# Mutating a nanobody against MgrA

The target was the HTH-type transcriptional regulator MgrA.

Target sequence: MNSKLKSYSEDQRRVLSAWVKLNRANESVGQSDLIIMNEHGLTISQFGTMETLYHKGSMCQKELGEKLLRSGGNMTKVVDNLERDGYVIRVRDEKDRRYFRIELTSNGTEKIEEVFPKIMANLTDRFSVLTKQEQISLSELCKRLGLGK

Starting nanobody, numbered sequentially: QVQLVESGGGLVQAGGSLRLSCAASGRTLRLFATGWFRQAQGKEREFVATITRRLGVTYYTNSVKGRFTISRDDATNTVYLQMNSLKPEDTAIYYCAAPAPGGRGSHRSESGYDYWGQGTQVTVSS

Modelled complex:
């Protein structure tokens, strides 16, 4: 019997199943993180920016965009909103004063220290349906898939 | 009100080590991030290291990375700066500092800090 969808091979169906499940898992876990971020008045981009600055230290907007895989224009809007809200400041780069580095303020540091532990707790809870070894395997598989190697 | 007192400075030969302490009282270090700054004679005060309040994340100026370690003991309300492999260029008055809540200055600059100790002298001879 030739079903309307049977033209896909077993190999193709296996790949499609993995892709759909990967996307569904990402969306489900990501939505639960987003709820927490929104309760604290942060978008996912604002949270990601603040978390990166908190753990990696000050950097220029280009570096932030690269680490967060975002366009320069998108990053400008995010940084402007964070600066308006008092969470970051722009300071001139010591080595090249044509460039600004983005740094957390005391208020921004306090904010990320409030929110980040809640995100960690949520992720820990959501990933608890997997064993430790499954979590390690998932990480390695996603790294290999993402890098294309 | 925050009161900060530095100690542990002194004279040491190049390559030696010192450990600075910042003791705090009142509504103090357990409520704030804590930074170390230094001022060499004839120069502006510069950032050395900081440790954040809740998660204990540390930042260092480049010239001290790998040589200095900032740490905190919440039981004694004390922040430490362990200084190893000291160089004559590290000669300065060392200050500890803490921000007021909700400040808009960077934790990597003086503008991020509102409470300052009196300073302790570190002299590194060649």

Nothing here was measured: every structure and outcome was a computed prediction.

## CDR2 around target Tyr54

The first variant was p.Tyr59His, in the nanobody's CDR2. The tyrosine had rested against target Tyr54 and hydrogen-bonded to its backbone. The modelled interface improved, and this variant became the parent, the design on which further mutations were made and judged. His59 kept the hydrogen bond but packed against target His55 and Lys56, while binder Val57 also reached His55. The smaller ring probably fitted the end of this target helix better while still supplying a polar group.

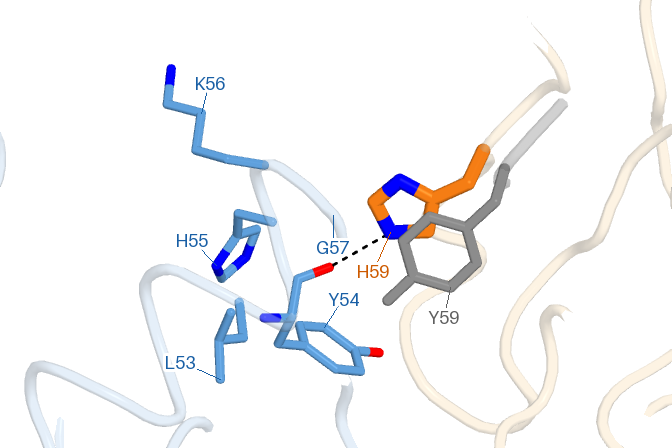
The p.Tyr59His site, with the old side chain gray, the new one orange, and target Leu53, Tyr54, His55, Lys56 and Gly57 blue. In every panel, a dashed line is a polar contact in that particular model; the text follows the consensus of the predictions, so the two can differ.

The mutation p.Val57Ala shortened a CDR2 side chain that lay against target Tyr54 and His55. It underperformed the parent in silico. Ala57 still touched Tyr54 but no longer reached His55, and binder His59 lost its contact with target Lys56. Valine's extra methyl groups seemed to fill useful space beside the two target rings.

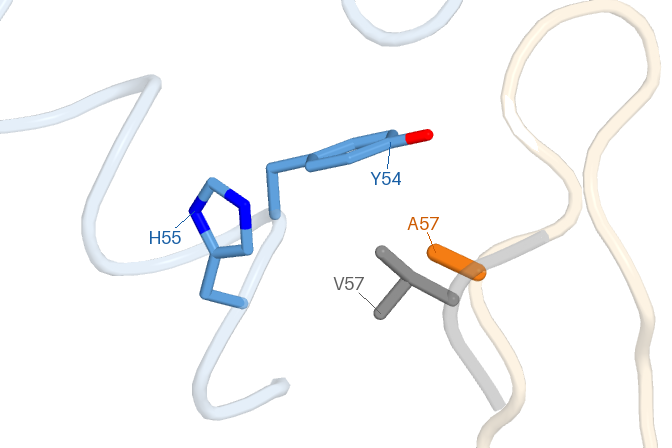
Close-up of p.Val57Ala with target Tyr54 and His55.

In p.Arg54Ser + p.Leu55Ile, two CDR2 neighbours changed together. Both had bonded through their backbones to target Glu113. Arg54 also packed against that glutamate and bonded to its backbone, while Leu55 lay against target Tyr54 and Phe116. The predicted effect was strongly negative. The nanobody could not be placed reliably, so there were no new contacts to interpret, and neither mutation could be singled out.

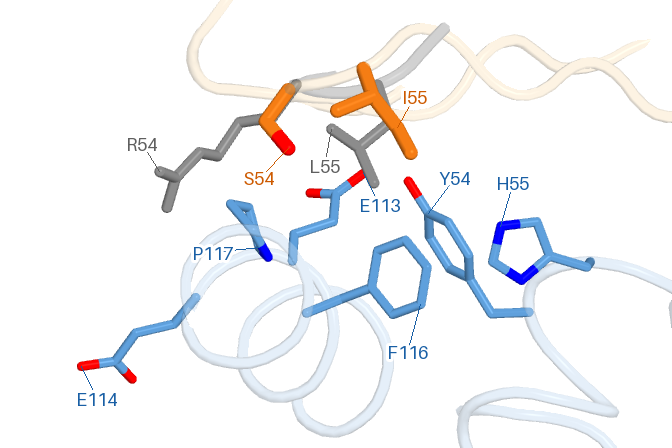
The p.Arg54Ser + p.Leu55Ile pair, with target residues including Tyr54, Glu113, Phe116 and Pro117.

## The CDR3 backbone and the hydrophobic patch under CDR2

In CDR3, p.Gly105Thr added a side chain where the nanobody's main chain had hydrogen-bonded directly to that of target Ser106. The result was a large predicted loss. Thr105 only grazed the serine, and the hydrogen bonding was gone. Such a close backbone approach probably depended on glycine's small size or its wider range of torsion angles.

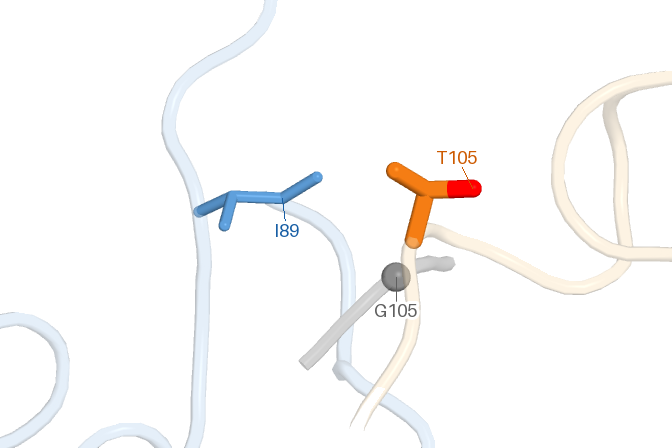
Close-up of p.Gly105Thr with target Ile89.

Back in CDR2, p.Leu55Val trimmed the leucine that contacted target Tyr54 and Phe116 and made a backbone bond to Glu113. The modelled interface deteriorated sharply, leaving no dependable pose. Valine is hydrophobic too, but it is shorter and branches at the beta carbon, which suggested that shape mattered at this aromatic patch.

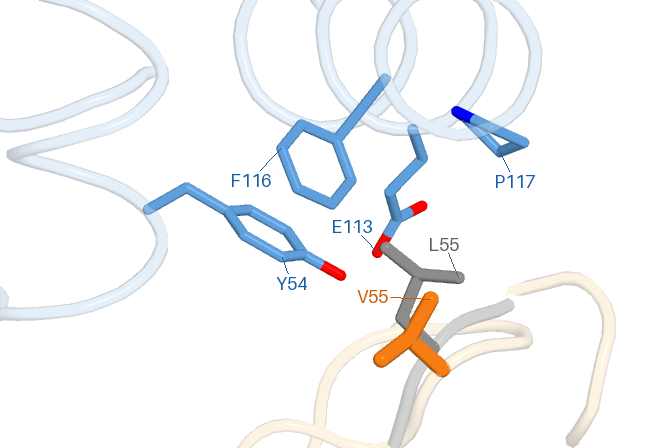
The p.Leu55Val site with target Tyr54, Glu113, Phe116 and Pro117.

## CDR1 and CDR3 near target Ser106 and Glu110

The variant p.Phe32Leu + p.Pro99Ala changed a CDR1 phenylalanine with no consistent target contact and a CDR3 proline that merely brushed target Ser106. It outperformed the parent in silico, and both mutations were carried forward. Leu32 now packed against target Ser106 and Glu110, whereas Ala99 remained marginal. Either the new packing or a less constrained CDR3 could have helped; the two were not separated.

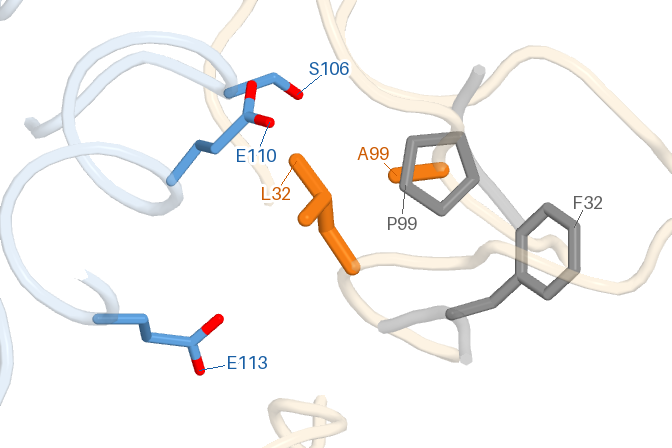
The p.Phe32Leu + p.Pro99Ala pair with target Ser106, Glu110 and Glu113.

Further along CDR3 came p.Ser106Arg + p.His107Ser. The binder's Ser106 had touched target Ile89 and hydrogen-bonded to Glu103, both on strands. Binder His107 had bonded to the target's own Ser106 and rested against it and Thr109. This pair was predicted to be very harmful, and no trustworthy arrangement of the complex emerged. Arginine might have been too bulky for the serine's niche despite the nearby negative charge, or the histidine contacts might have been needed.

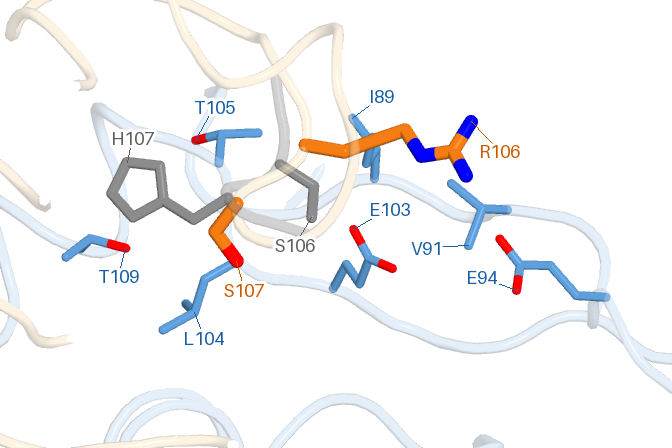
The p.Ser106Arg + p.His107Ser pair, with target residues including Ile89, Glu103 and Thr109.

In CDR1, p.Arg30Pro replaced an arginine that formed a salt bridge with target Glu110. It was predicted to be harmless but offered no clear gain, so the parent stayed. Pro30 made no lasting contact. The bridge apparently contributed little, as often happens when surface charges compete with water.

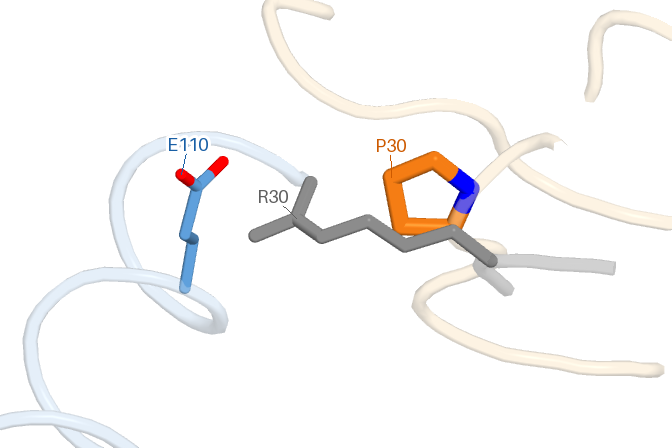
Close-up of p.Arg30Pro with target Glu110.

## Leu55 of CDR2 and the edges of the CDR3 contact

The mutation p.Leu55Ile was then made alone, in a parent whose leucine packed against target Tyr54. It underperformed badly in silico. Ile55 still touched Tyr54, and binder Arg53 even gained a salt bridge to target Glu113, so the contacts did not explain the loss. Taken with the valine result, it suggested that beta branching was poorly tolerated here.

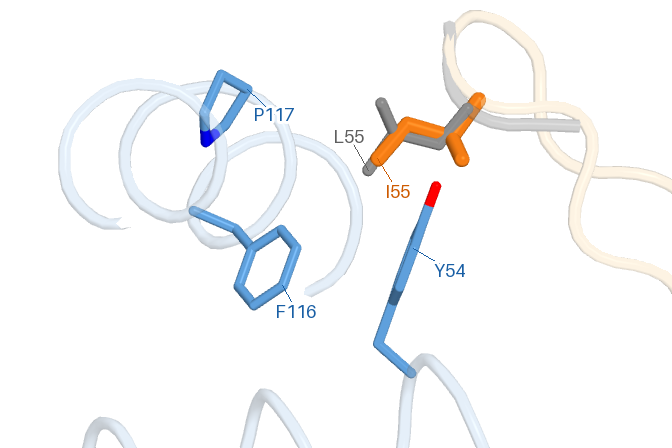
The p.Leu55Ile site with target Tyr54, Phe116 and Pro117.

Two CDR3 arginines were replaced in p.Arg104Ser + p.Arg108Pro. Arg104 had skimmed target Glu83 through Gly86, along with Ile89, Thr105 and Asn107, while Arg108 leaned on target Ser58 and Glu103. A large predicted loss followed, with the nanobody's position left uncertain. Removing positive charge near acidic residues was one possible cause, and distortion of the loop by proline was another.

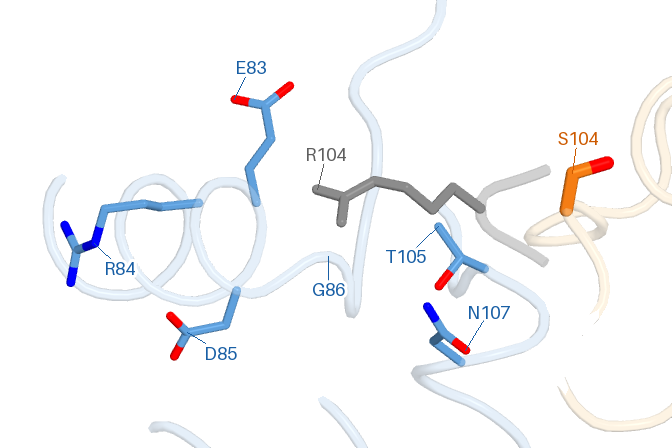
The p.Arg104Ser mutation, laid onto the parent's pose, with target Glu83 through Gly86, Thr105 and Asn107.

The mutation p.Ala100Val enlarged a CDR3 residue that made only glancing contact with target Ser106. Its predicted effect was positive, and the variant became the parent. Val100 itself hardly touched the target, but binder Pro101 now packed against target Glu110 and binder Arg53 formed a salt bridge with it. Binder His107 lost its packing on target Thr109. The benefit was probably indirect, through a change in how the loops sat.

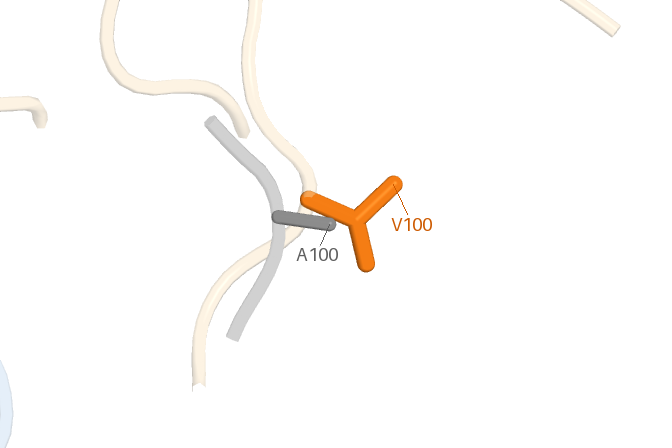
Close-up of p.Ala100Val, with no target residue near enough to be drawn.

## CDR2 and CDR3 along the helix from target Ser106 to Pro117

The variant p.Val57Ala + p.Gly103Lys involved both loops. Val57 had packed against target Tyr54 and His55, and Gly103 had made main-chain hydrogen bonds with target Ser106 and Asn107. The modelled interface deteriorated severely, and no reliable pose remained. Since p.Val57Ala alone had cost less in an earlier parent, the lysine probably added to the damage.

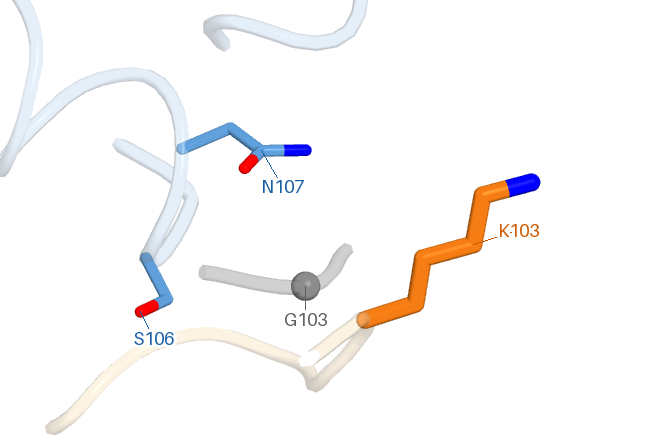
The p.Gly103Lys mutation, laid onto the parent's pose, with target Ser106 and Asn107.

With p.Gly103Asn, a modest polar side chain replaced that same glycine against target Ser106 and Asn107. This was predicted to be harmful. Asn103 kept the backbone-to-backbone bonds and packed on the serine, but lost a further bond to Asn107. In CDR2, Arg53 lost its bridge to target Glu110, and the Arg54 and Leu55 backbones let go of target Glu113. Making room for a side chain may have shifted the nanobody along the helix.

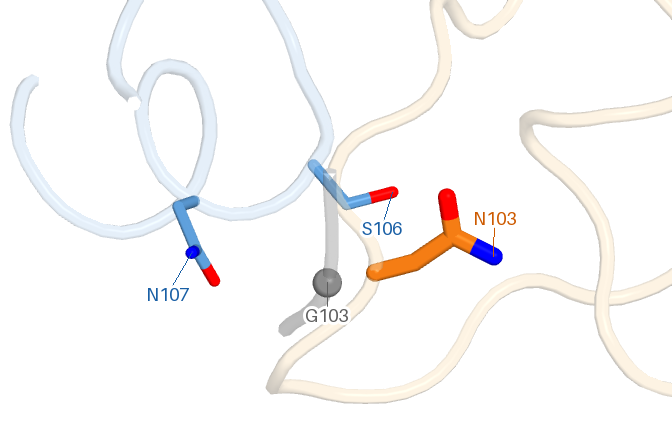
Close-up of p.Gly103Asn with target Ser106 and Asn107.

The pair p.Leu55Phe + p.Val57Ala enlarged one CDR2 side chain and shrank another. Leu55 had contacted target Tyr54, Glu113 and Pro117, and Val57 had contacted Tyr54 and His55. The variant underperformed in silico. Phe55 kept the leucine's packing partners but lost its backbone bond to Glu113, and binder Thr52 and Arg54 lost hydrogen bonds to that glutamate too. Ala57 again fell short of target His55. Because the alanine had been unfavorable alone, the phenylalanine's share was unclear.

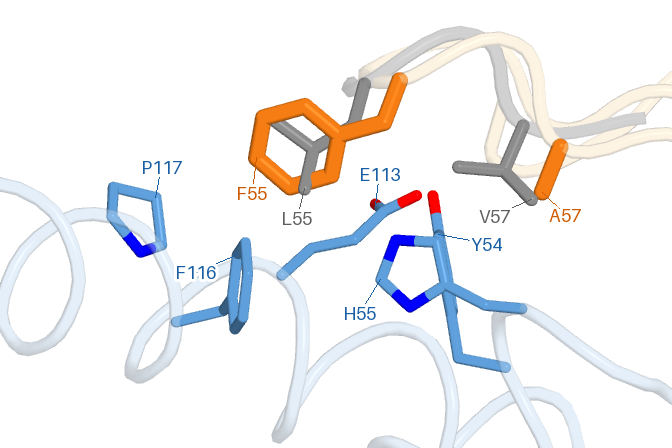
The p.Leu55Phe + p.Val57Ala pair with target Tyr54, His55, Glu113, Phe116 and Pro117.

On its own, p.Gly103Lys put a long, charged side chain at the position bonded to target Ser106 and Asn107. The predicted loss was large. Like asparagine, lysine preserved the backbone-to-backbone bonds but lost the additional bond to Asn107. That small change did not account for the size of the effect, though both substitutions were consistent with a site too tight for a sizeable side chain.

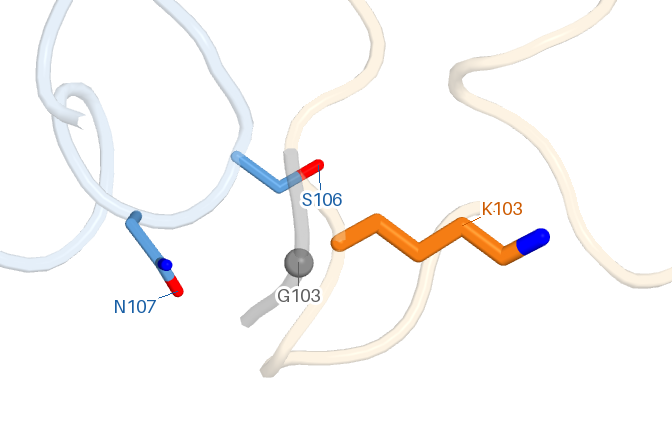
Close-up of p.Gly103Lys with target Ser106 and Asn107.

In CDR2, p.Arg54His exchanged an arginine that packed against target Glu113 and bonded to it through the backbone. The predicted effect was negative. His54 retained both interactions, but binder Arg53 lost its bridge to target Glu110, and binder Leu55 lost its bond to Glu113 and its packing on Pro117. The arginine may therefore have helped to position its neighbours.

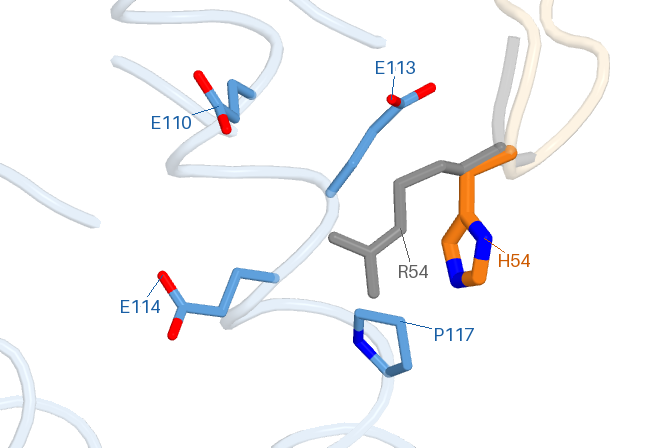
The p.Arg54His site with target Glu110, Glu113, Glu114 and Pro117.

## The whole interface

The best design carried p.Phe32Leu + p.Tyr59His + p.Pro99Ala + p.Ala100Val. It far outperformed the starting nanobody in silico, although its interface was predicted with only moderate confidence.

Final sequence: QVQLVESGGGLVQAGGSLRLSCAASGRTLRLLATGWFRQAQGKEREFVATITRRLGVTHYTNSVKGRFTISRDDATNTVYLQMNSLKPEDTAIYYCAAAVPGGRGSHRSESGYDYWGQGTQVTVSS

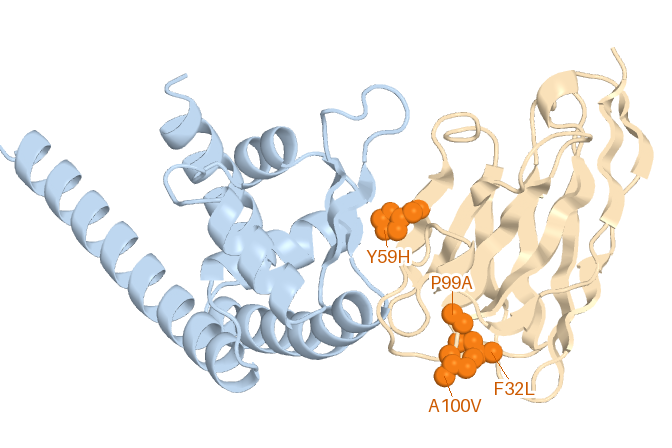
The final complex, with MgrA pale blue, the nanobody pale orange, and side chains that differ from the start as orange spheres.

The predictions favored a binder that held MgrA with both CDR2 and CDR3. In CDR2, Thr52 hydrogen-bonded to target Tyr54 and Glu113, and the surface around Tyr54 was best served by leucine at binder position 55, valine at 57 and histidine at 59. Arginine was preferred to histidine at 54. In CDR3, the models favored glycines at 103 and 105, whose backbones met the target helix at Ser106 and Asn107. Binder Ser106, His107 and Arg108 supplied polar side chains against target Glu103 and Ser106, though they were changed only in double mutants.

The changes to avoid, by these predictions, were beta branching at binder position 55, a shorter side chain at 57, added bulk at either glycine, and the paired replacements at 106 and 107 or at 104 and 108. Apart from His59, the predicted gains came from positions that had scarcely touched the target: 32 and 99 together, and 100. The models thus favored keeping the close backbone contacts intact and adjusting the residues around them with modest aliphatic side chains.